Q: The target is human serine protease 23: QVSPYSAPWKPTWPAYRLPVVLPQSTLNLAKPDFGAEAKLEVSSSCGPQCHKGTPLPTYEEAKQYLSYETLYANGSRTETQVGIYILSSSGDGAQHRDSGSSGKSRRKRQIYGYDSRFSIFGKDFLLNYPFSTSVKLSTGCTGTLVAEKHVLTAAHCIHDGKTYVKGTQKLRVGFLKPKFKDGGRGANDSTSAMPEQMKFQWIRVKRTHVPKGWIKGNANDIGMDYDYALLELKKPHKRKFMKIGVSPPAKQLPGGRIHFSGYDNDRPGNLVYRFCDVKDETYDLLYQQCDAQPGASGSGVYVRMWKRQQQKWERKIIGIFSGHQWVDMNGSPQDFNVAVRITPLKYAQICYWIKGNYLDCREG

The starting minibinder is: SKLILEFDPKGLTKEEKKQVEEIKKEMVDKYNELKGKPKELRKKNLKKIFDRYAKKATPFARKVMKDLFEFMVNFVEDDNDDNN

Computed backbone of the complex, before any changes:
């Protein structure tokens, strides 16, 4: 048995020339009422018409979905309309899901077969890349460090599709700091396999971006396709971060495999890692059966591939773990855990949110 | 610094769980022993451990052991790859 990393050909990050997504206009909006309850998981149904047979959005629809709200720490918010320029191919965009209202309860499987999650302990993992890039949101979800001051997460962790979740005006990001006995010099606490205390140190969020594709006003439910958000911290964190990348087709992933770490609620205070094969994909979503429990929402889904220009392996976040979906497969319903793919347009937007300069965002 | 790992898969029988704990301990010990050695040597040693346990494992336990093995190999591949 051979790991994907010992194959003769290195799975390689594609070279893209990406579209540009830029703000065109910004309007102040009324403060939200912060009335939504925090959701640590989302579920929906995808009827026969919403999976793979749904047309991609038009150019005008894509502009509407990528337009976004910004929530500031003082509770004010804005709405920003975007323009899209220099598209790499026609038909880029999100596929629609069904109305979502047709989903009746079925037994949800969040653990598929055996529970293959790994709880991560010890300084070599918790405080070092890549595990050190996973952070907790004060609303109970997970996020991933993607730049010196930025955290990528799921939109449902801060906004329920109608309004902002309670506590998002004072949103904070938690950095797990295992507390070992005697943090001073000369202490020999290396014989302790477990830290005595798990503790988060919190940084406040300065502002949050949520795409309008998630913020639907109850008119249409295209939900999971746009279930992503970017947080800007009030000050830089001091950890390494993981860059985002455009999600390659699943067949180009090493072993068809994805990875993510999160703060699952059934293991409080523990960082939980898993990997699994992708089972299916649409333009906007990865369908997979990695084990997850509430709290894992917002985890950055990553793969490790060869970066030809720099002649090294690199991990990039290619998706954001969202939640659960029932999918009608020719009259036989199937259930999956679902991640949002970072498409070329989402990449262009998120990169611009981070860098403020589209010239640094043309290659994903 | 030493790898410390908790892997607590569910759905295993008592005997399967014992075998999975044994291979986990052996792989973690080998990973720590060979830290700093060439990657191909480290992967070969982990594969030898996997092959030995997999021979006598049920199909279900073997699947669990394979996932553990691939997790360990990922960290061998990453030890000297600084991605930021």
């Amino acid at each position: 048995q051979v790991s994907p990393y010992s194959a003769p050909w290195k799975p390689t990050w594609p070279a893209y020339r990406l579209p540009v997504v830029l703000p065109q206009s910004t309007l102040n909006l009324a403060k939200p009422d912060f009335g939504a309850e925090a959701k640590l998981e989302v579920s929906s149904s995808c009827g026969p018409q919403c999976h793979k047979g749904t047309p991609l959005p038009t150019y005008e629809e894509a502009k509407q979905y990528l337009s976004y709200e910004t929530l500031y720490a003082n509770g004010s918010r804005t709405e920003t309309q975007v323009g899209i320029y220099i598209l790499s191919s026609s038909g880029d965009g999100a596929q629609h899901r069904d109305s979502g209202s047709s989903g009746k309860s079925r037994r949800k499987r969040q653990i598929y077969g055996y529970d293959s999650r790994f709880s991560i302990f010890g300084k070599d993992f918790l405080l070092n890349y890549p595990f050190s890039t996973s952070v907790k949101l004060s609303t109970g979800c997970t996020g991933t460090l993607v730049a010196e001051k930025h955290v990528l997460t799921a939109a449902h962790c801060i906004h329920d599709g109608k309004t902002y979740v309670k506590g998002t005006q004072k949103l904070r990001v938690g950095f797990l700091k295992p507390k070992f006995k005697d943090g001073g010099r000369g202490a020999n606490d290396s014989t302790s396999a477990m830290p005595e205390q798990m503790k988060f140190q919190w940084i406040r969020v300065k502002r949050t971006h949520v795409p309008k594709g998630w913020i639907k006003g109850n008119a249409n439910d295209i939900g999971m396709d746009y279930d992503y958000a970017l947080l800007e911290l009030k000050k830089p964190h001091k950890r390494k971060f993981m860059k985002i990348g455009v999600s390659p087709p699943a067949k180009q992933l090493p072993g068809g495999r994805i990875h993510f770490s999160g703060y699952d609620n059934d293991r409080p205070g523990n960082l939980v890692y898993r990997f699994c094969d992708v089972k299916d994909e649409t333009y906007d979503l990865l369908y997979q059966q990695c084990d997850a429990q509430p709290g894992a929402s917002g985890s950055g889904v990553y793969v490790r591939m060869w970066k030809r220009q720099q002649q090294k392996w690199e991990r990039k976040i290619i998706g954001i773990f969202s939640g659960h979906q029932w999918v009608d497969m020719n009259g036989s319903p199937q259930d999956f855990n679902v991640a949002v793919r970072i498409t070329p347009l989402k990449y262009a937007q998120i990169c611009y949110w981070i860098k403020g300069n589209y010239l640094d965002c043309r290659e994903g | 610094s030493k790898l410390i790992l908790e892997f607590d898969p569910k759905g295993l029988t008592k005997e399967e769980k014992k075998q999975v704990e044994e291979i986990k301990k052996e792989m973690v010990d080998k990973y720590n022993e060979l830290k700093g050695k060439p990657k191909e040597l480290r992967k070969k040693n982990l594969k030898k451990i996997f092959d030995r346990y997999a021979k006598k494992a049920t199909p279900f336990a073997r699947k669990v052991m394979k996932d553990l093995f691939e997790f360990m190999v990922n960290f061998v591949e990453d030890d000297n790859d600084d991605n930021n």

A: All structures and outcomes here are a model's predictions, plausible but unconfirmed by measurement.

Q: With histidine in place of Asp67, how does the binder compare with the start?

A: It is predicted to bind far better. In the binder's third helix, aspartate hydrogen-bonds to target Tyr114 and touches Phe275. Histidine rests against both, adds Ser116 and Phe118, and hydrogen-bonds to Ser116's backbone. A ring probably suits this aromatic patch better than a negative charge. Elsewhere, binder Ile4 gains a backbone hydrogen bond with target Phe121, while binder Lys35 loses its salt bridge to target Asp124. This variant becomes the incumbent, the design to build on.

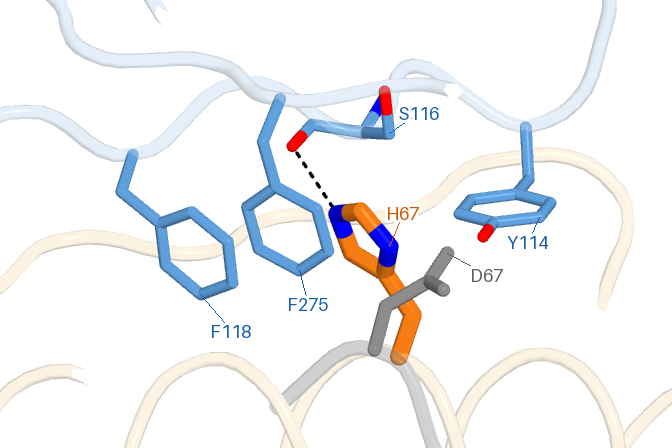
Histidine (orange) in place of Asp67 (gray), with target Tyr114, Ser116, Phe118 and Phe275 (blue). In every panel, a dashed line is a polar contact in that particular model; only those that persist from model to model count as bonds in the text.

Q: Isoleucine in place of Val73 would impair recognition of the target. True?

A: Not true; predicted recognition stays steady. This third-helix valine only grazes target Ser3, and isoleucine finds no lasting partner. Valine stays.

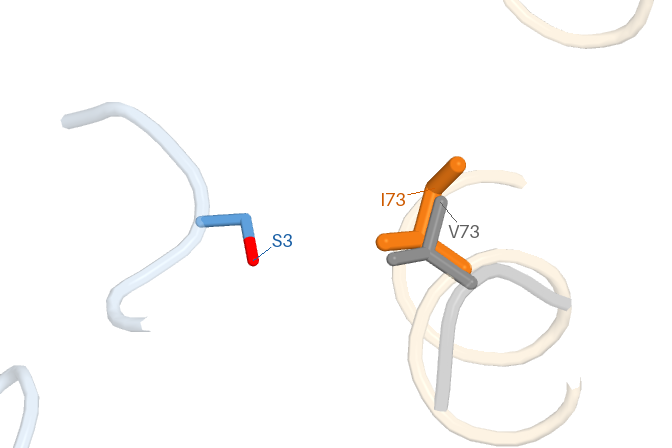
Isoleucine in place of Val73, with target Ser3.

Q: Do arginine in place of Ile4 and methionine in place of Phe75 reduce affinity?

A: No, predicted affinity increases, and both changes are kept. On the binder's strand, arginine retains the backbone bond and packing with target Phe121 but leaves Gly122. In the third helix, methionine meets target Phe125 and Phe131 as phenylalanine does, perhaps fitting more flexibly. Binder Glu6 also gains packing with target Ser119, and binder Glu77 a salt bridge to target Arg304. Neither change can be credited alone.

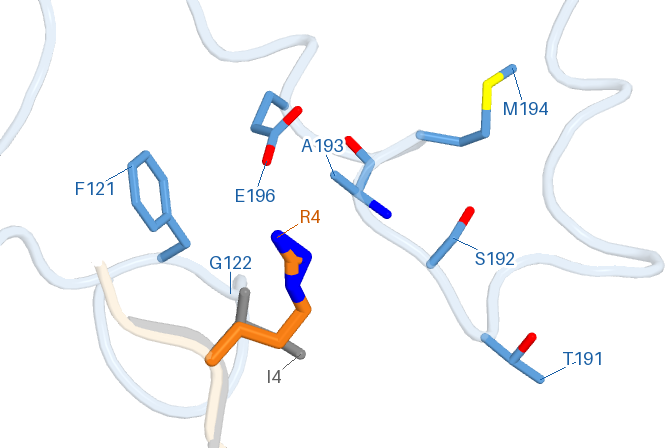
Arginine in place of Ile4, with target Phe121, Gly122 and Ala193.

Q: Does the variant with proline in place of Asp78 bind more tightly than the incumbent?

A: No, about as tightly in the model. Aspartate, at the third helix's end, forms a salt bridge with target Arg315, which proline only brushes. That bridge seems dispensable, though Asp78 stays.

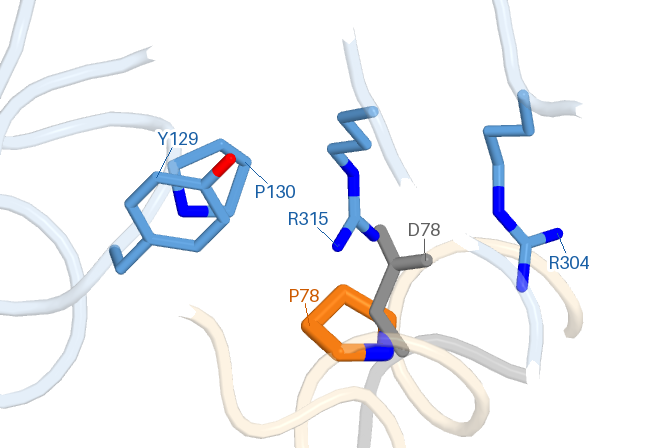
Proline in place of Asp78, with target Tyr129, Pro130, Arg304 and Arg315.

Q: Suppose we put arginine in place of Lys35, isoleucine in place of Asn74 and phenylalanine in place of Asp79. Gain, loss or no real change?

A: A predicted gain, and all three join the incumbent. Loop residue 35 goes from skimming target Phe125 to lying against it and forming a salt bridge with Asp124. Helix residue 74 trades a hydrogen bond to target Tyr273 for nonpolar contact with Phe275. Loop residue 79, previously without a steady partner, now meets target Phe125, Asn128, Pro130 and Phe131. Covering these largely hydrophobic surfaces plausibly helps, even as binder Glu77 loses its bridge, but each change's share is unknown.

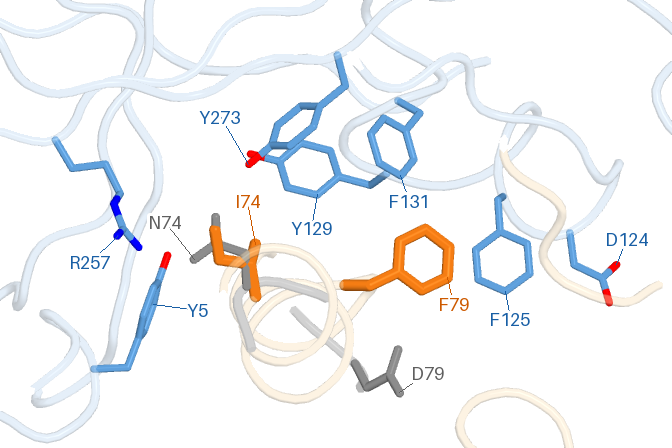
Phenylalanine in place of Asp79 and isoleucine in place of Asn74, with target Phe125, Phe131 and Tyr273.

Q: With lysine in place of Glu6 and valine in place of Asn84, how does binding compare?

A: It is predicted to be comparable, so neither is kept. Lysine preserves the strand's backbone bond with target Ser119, but loses glutamate's additional hydrogen bond and packing, and brings positive charge near target Arg267. The backbone pairing may be what matters. At the binder's tip, valine gives up only a faint touch on target Lys240.

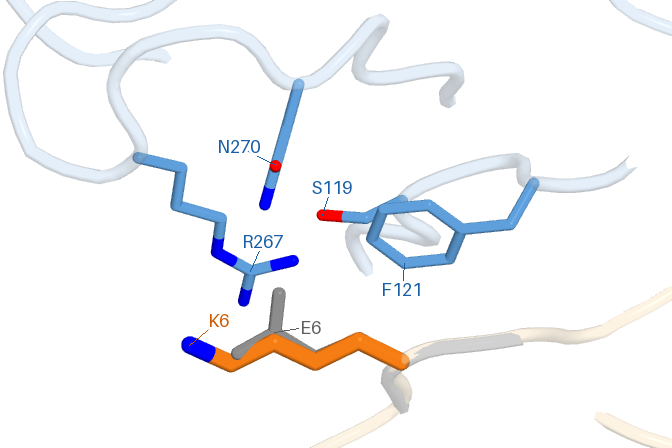
Lysine in place of Glu6, with target Ser119, Phe121, Arg267 and Asn270.

Q: Glutamine in place of Lys2 and threonine in place of Asn80 would impair recognition. True?

A: Not true; modelled recognition holds, and the incumbent stands. Both loop positions look peripheral: either residue at 2 skims target Phe121, Gly122 and Phe125, and neither at 80 makes lasting contact.

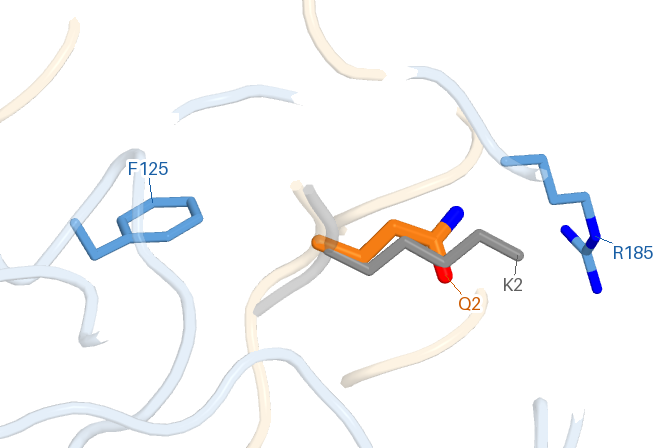
Glutamine in place of Lys2, with target Phe125 and Arg185.

Q: Does affinity fall with aspartate in place of Glu77, glutamate in place of Asp78 and serine in place of Asn80?

A: No, computed affinity seems steady. Helix residue 77 swaps packing against target Tyr5 for a hydrogen bond to Ser3. Residue 78 loses target Tyr5 and the salt bridge to Arg304, yet still touches Arg304 and bonds to Arg315. Residue 80 remains unengaged. This polar edge appears tolerant, and nothing carries forward.

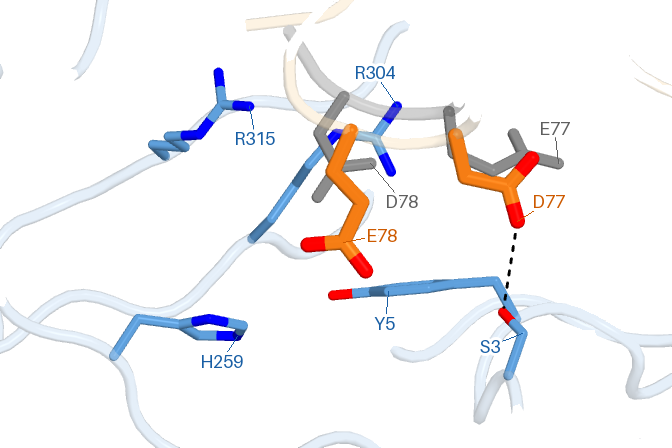
Glutamate in place of Asp78 and aspartate in place of Glu77, with target Ser3, Tyr5, Arg304 and Arg315.

Q: Does the variant with arginine in place of Asp8 and isoleucine in place of Val64 bind more tightly?

A: No, just as tightly, by prediction. Loop residue 8 hardly reaches target Tyr114 with either charge. Helix residue 64 leans on that tyrosine either way, so the extra carbon apparently adds little. Neither is adopted.

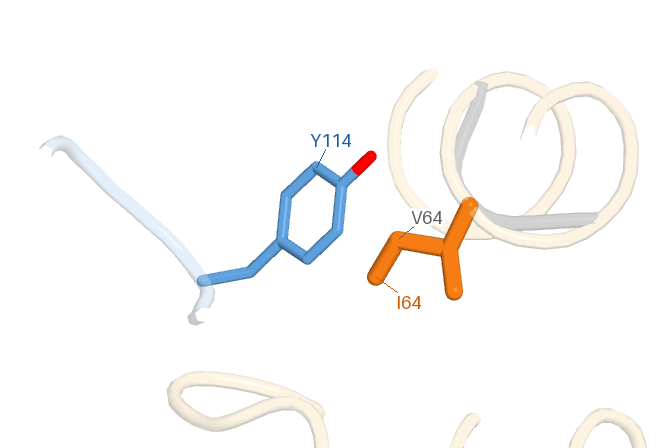
Isoleucine in place of Val64, with target Tyr114.

Q: Take tryptophan in place of Ile74 and methionine in place of Asp82. Gain, loss or no real change?

A: No real change is predicted. Residue 74 shifts from target Phe275 to His259. In the binder's tail, methionine exchanges salt bridges to target Arg304 and Arg315 for contact with Tyr129, and binder Arg35 loses its bridge too. New packing may offset the lost charge pairs. The incumbent remains.

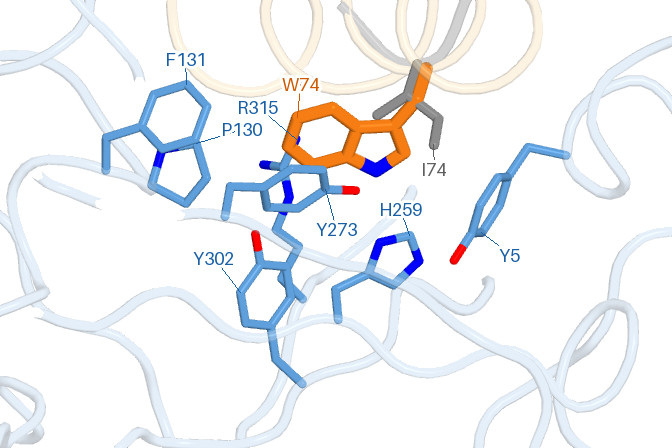
Tryptophan in place of Ile74, with target His259, Tyr273 and Arg315.

Q: How does the binder fare with phenylalanine in place of Leu68 and leucine in place of Glu77?

A: It is expected to bind comparably, and neither helix change is retained. Both side chains at 68 sit against target Phe118, suggesting leucine is large enough. Residue 77 lets go of target Tyr5 at no evident net cost.

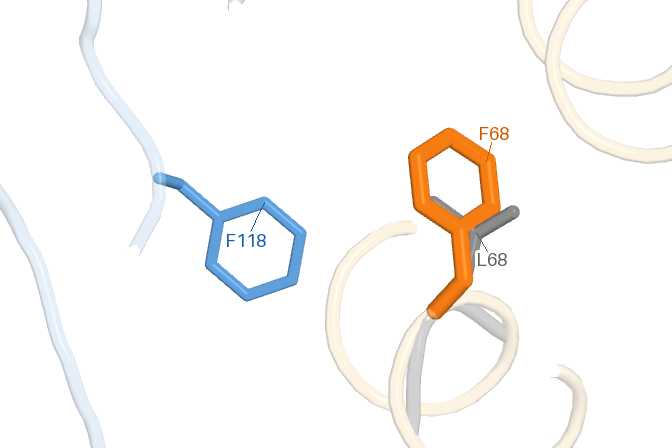
Phenylalanine in place of Leu68, with target Phe118.

Q: Isoleucine in place of Arg35, tryptophan in place of Phe71 and lysine in place of Asp82 would impair recognition. True?

A: True, predicted recognition is impaired, so the incumbent stays. Residue 35 loses target Asp124 and Phe125. In the third helix, tryptophan keeps target Phe118, Tyr273 and Phe275 but loses Ile120. Lysine forfeits the bridges to target Arg304 and Arg315, and binder Ser1 loses its hydrogen bonds. The same salt bridges vanish without net harm in the variant with methionine at 82, so poorer packing or the reversed charge may matter more, though no cause is isolated.

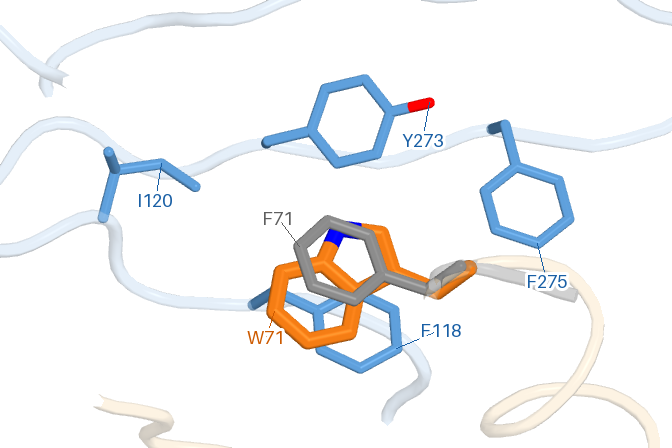
Tryptophan in place of Phe71, with target Phe118, Ile120, Tyr273 and Phe275.

Q: Does phenylalanine in place of Arg4 reduce affinity?

A: No, modelled affinity seems steady, and arginine stays. Phenylalanine keeps the strand's backbone bond and packing with target Phe121 and adds Ala193, Met194 and Pro195. The contacts don't explain why this brings no gain.

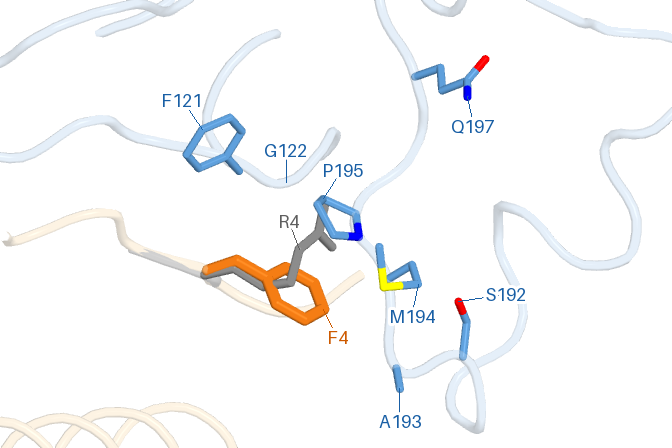
Phenylalanine in place of Arg4, with target Phe121, Ala193, Met194 and Pro195.

Q: Which variant ranks highest overall?

A: The one carrying Arg4, Arg35, His67, Ile74, Met75 and Phe79, predicted to bind far better than the start, with a confidently modelled interface: SKLRLEFDPKGLTKEEKKQVEEIKKEMVDKYNELRGKPKELRKKNLKKIFDRYAKKATPFARKVMKHLFEFMVIMVEDFNDDNN

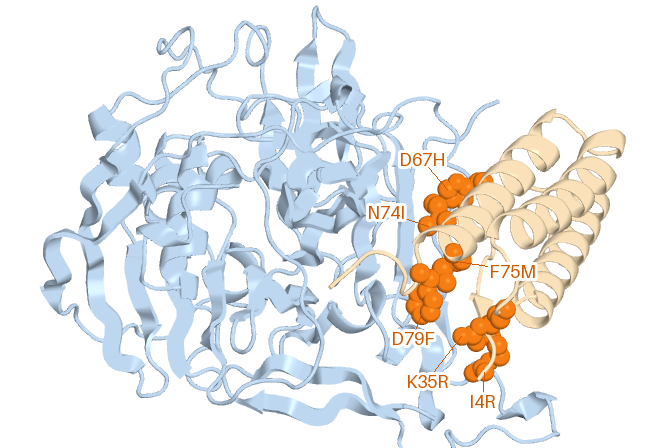
The final complex, with the target pale blue, the binder pale orange and side chains that differ from the start as orange spheres.

Q: What does this target want from a binder?

A: The predictions favor a helix covering the target's aromatic surface around Tyr114, Phe118, Tyr273 and Phe275. Histidine at binder position 67 has the clearest support, accompanied by phenylalanine at 71 and nonpolar side chains at 64, 68 and 74. Strand positions 4 and 6 pair with target Phe121 and Ser119 through the backbone and tolerate different side chains.

Around target Asp124, Phe125 and Phe131, the predictions favor binder Arg35, Met75 and Phe79, though that evidence comes from grouped changes. They disfavor aspartate at 67 and the combination of Ile35, Trp71 and Lys82, and show little preference among the residues tried at 2, 8, 73, 77, 78, 80 and 84.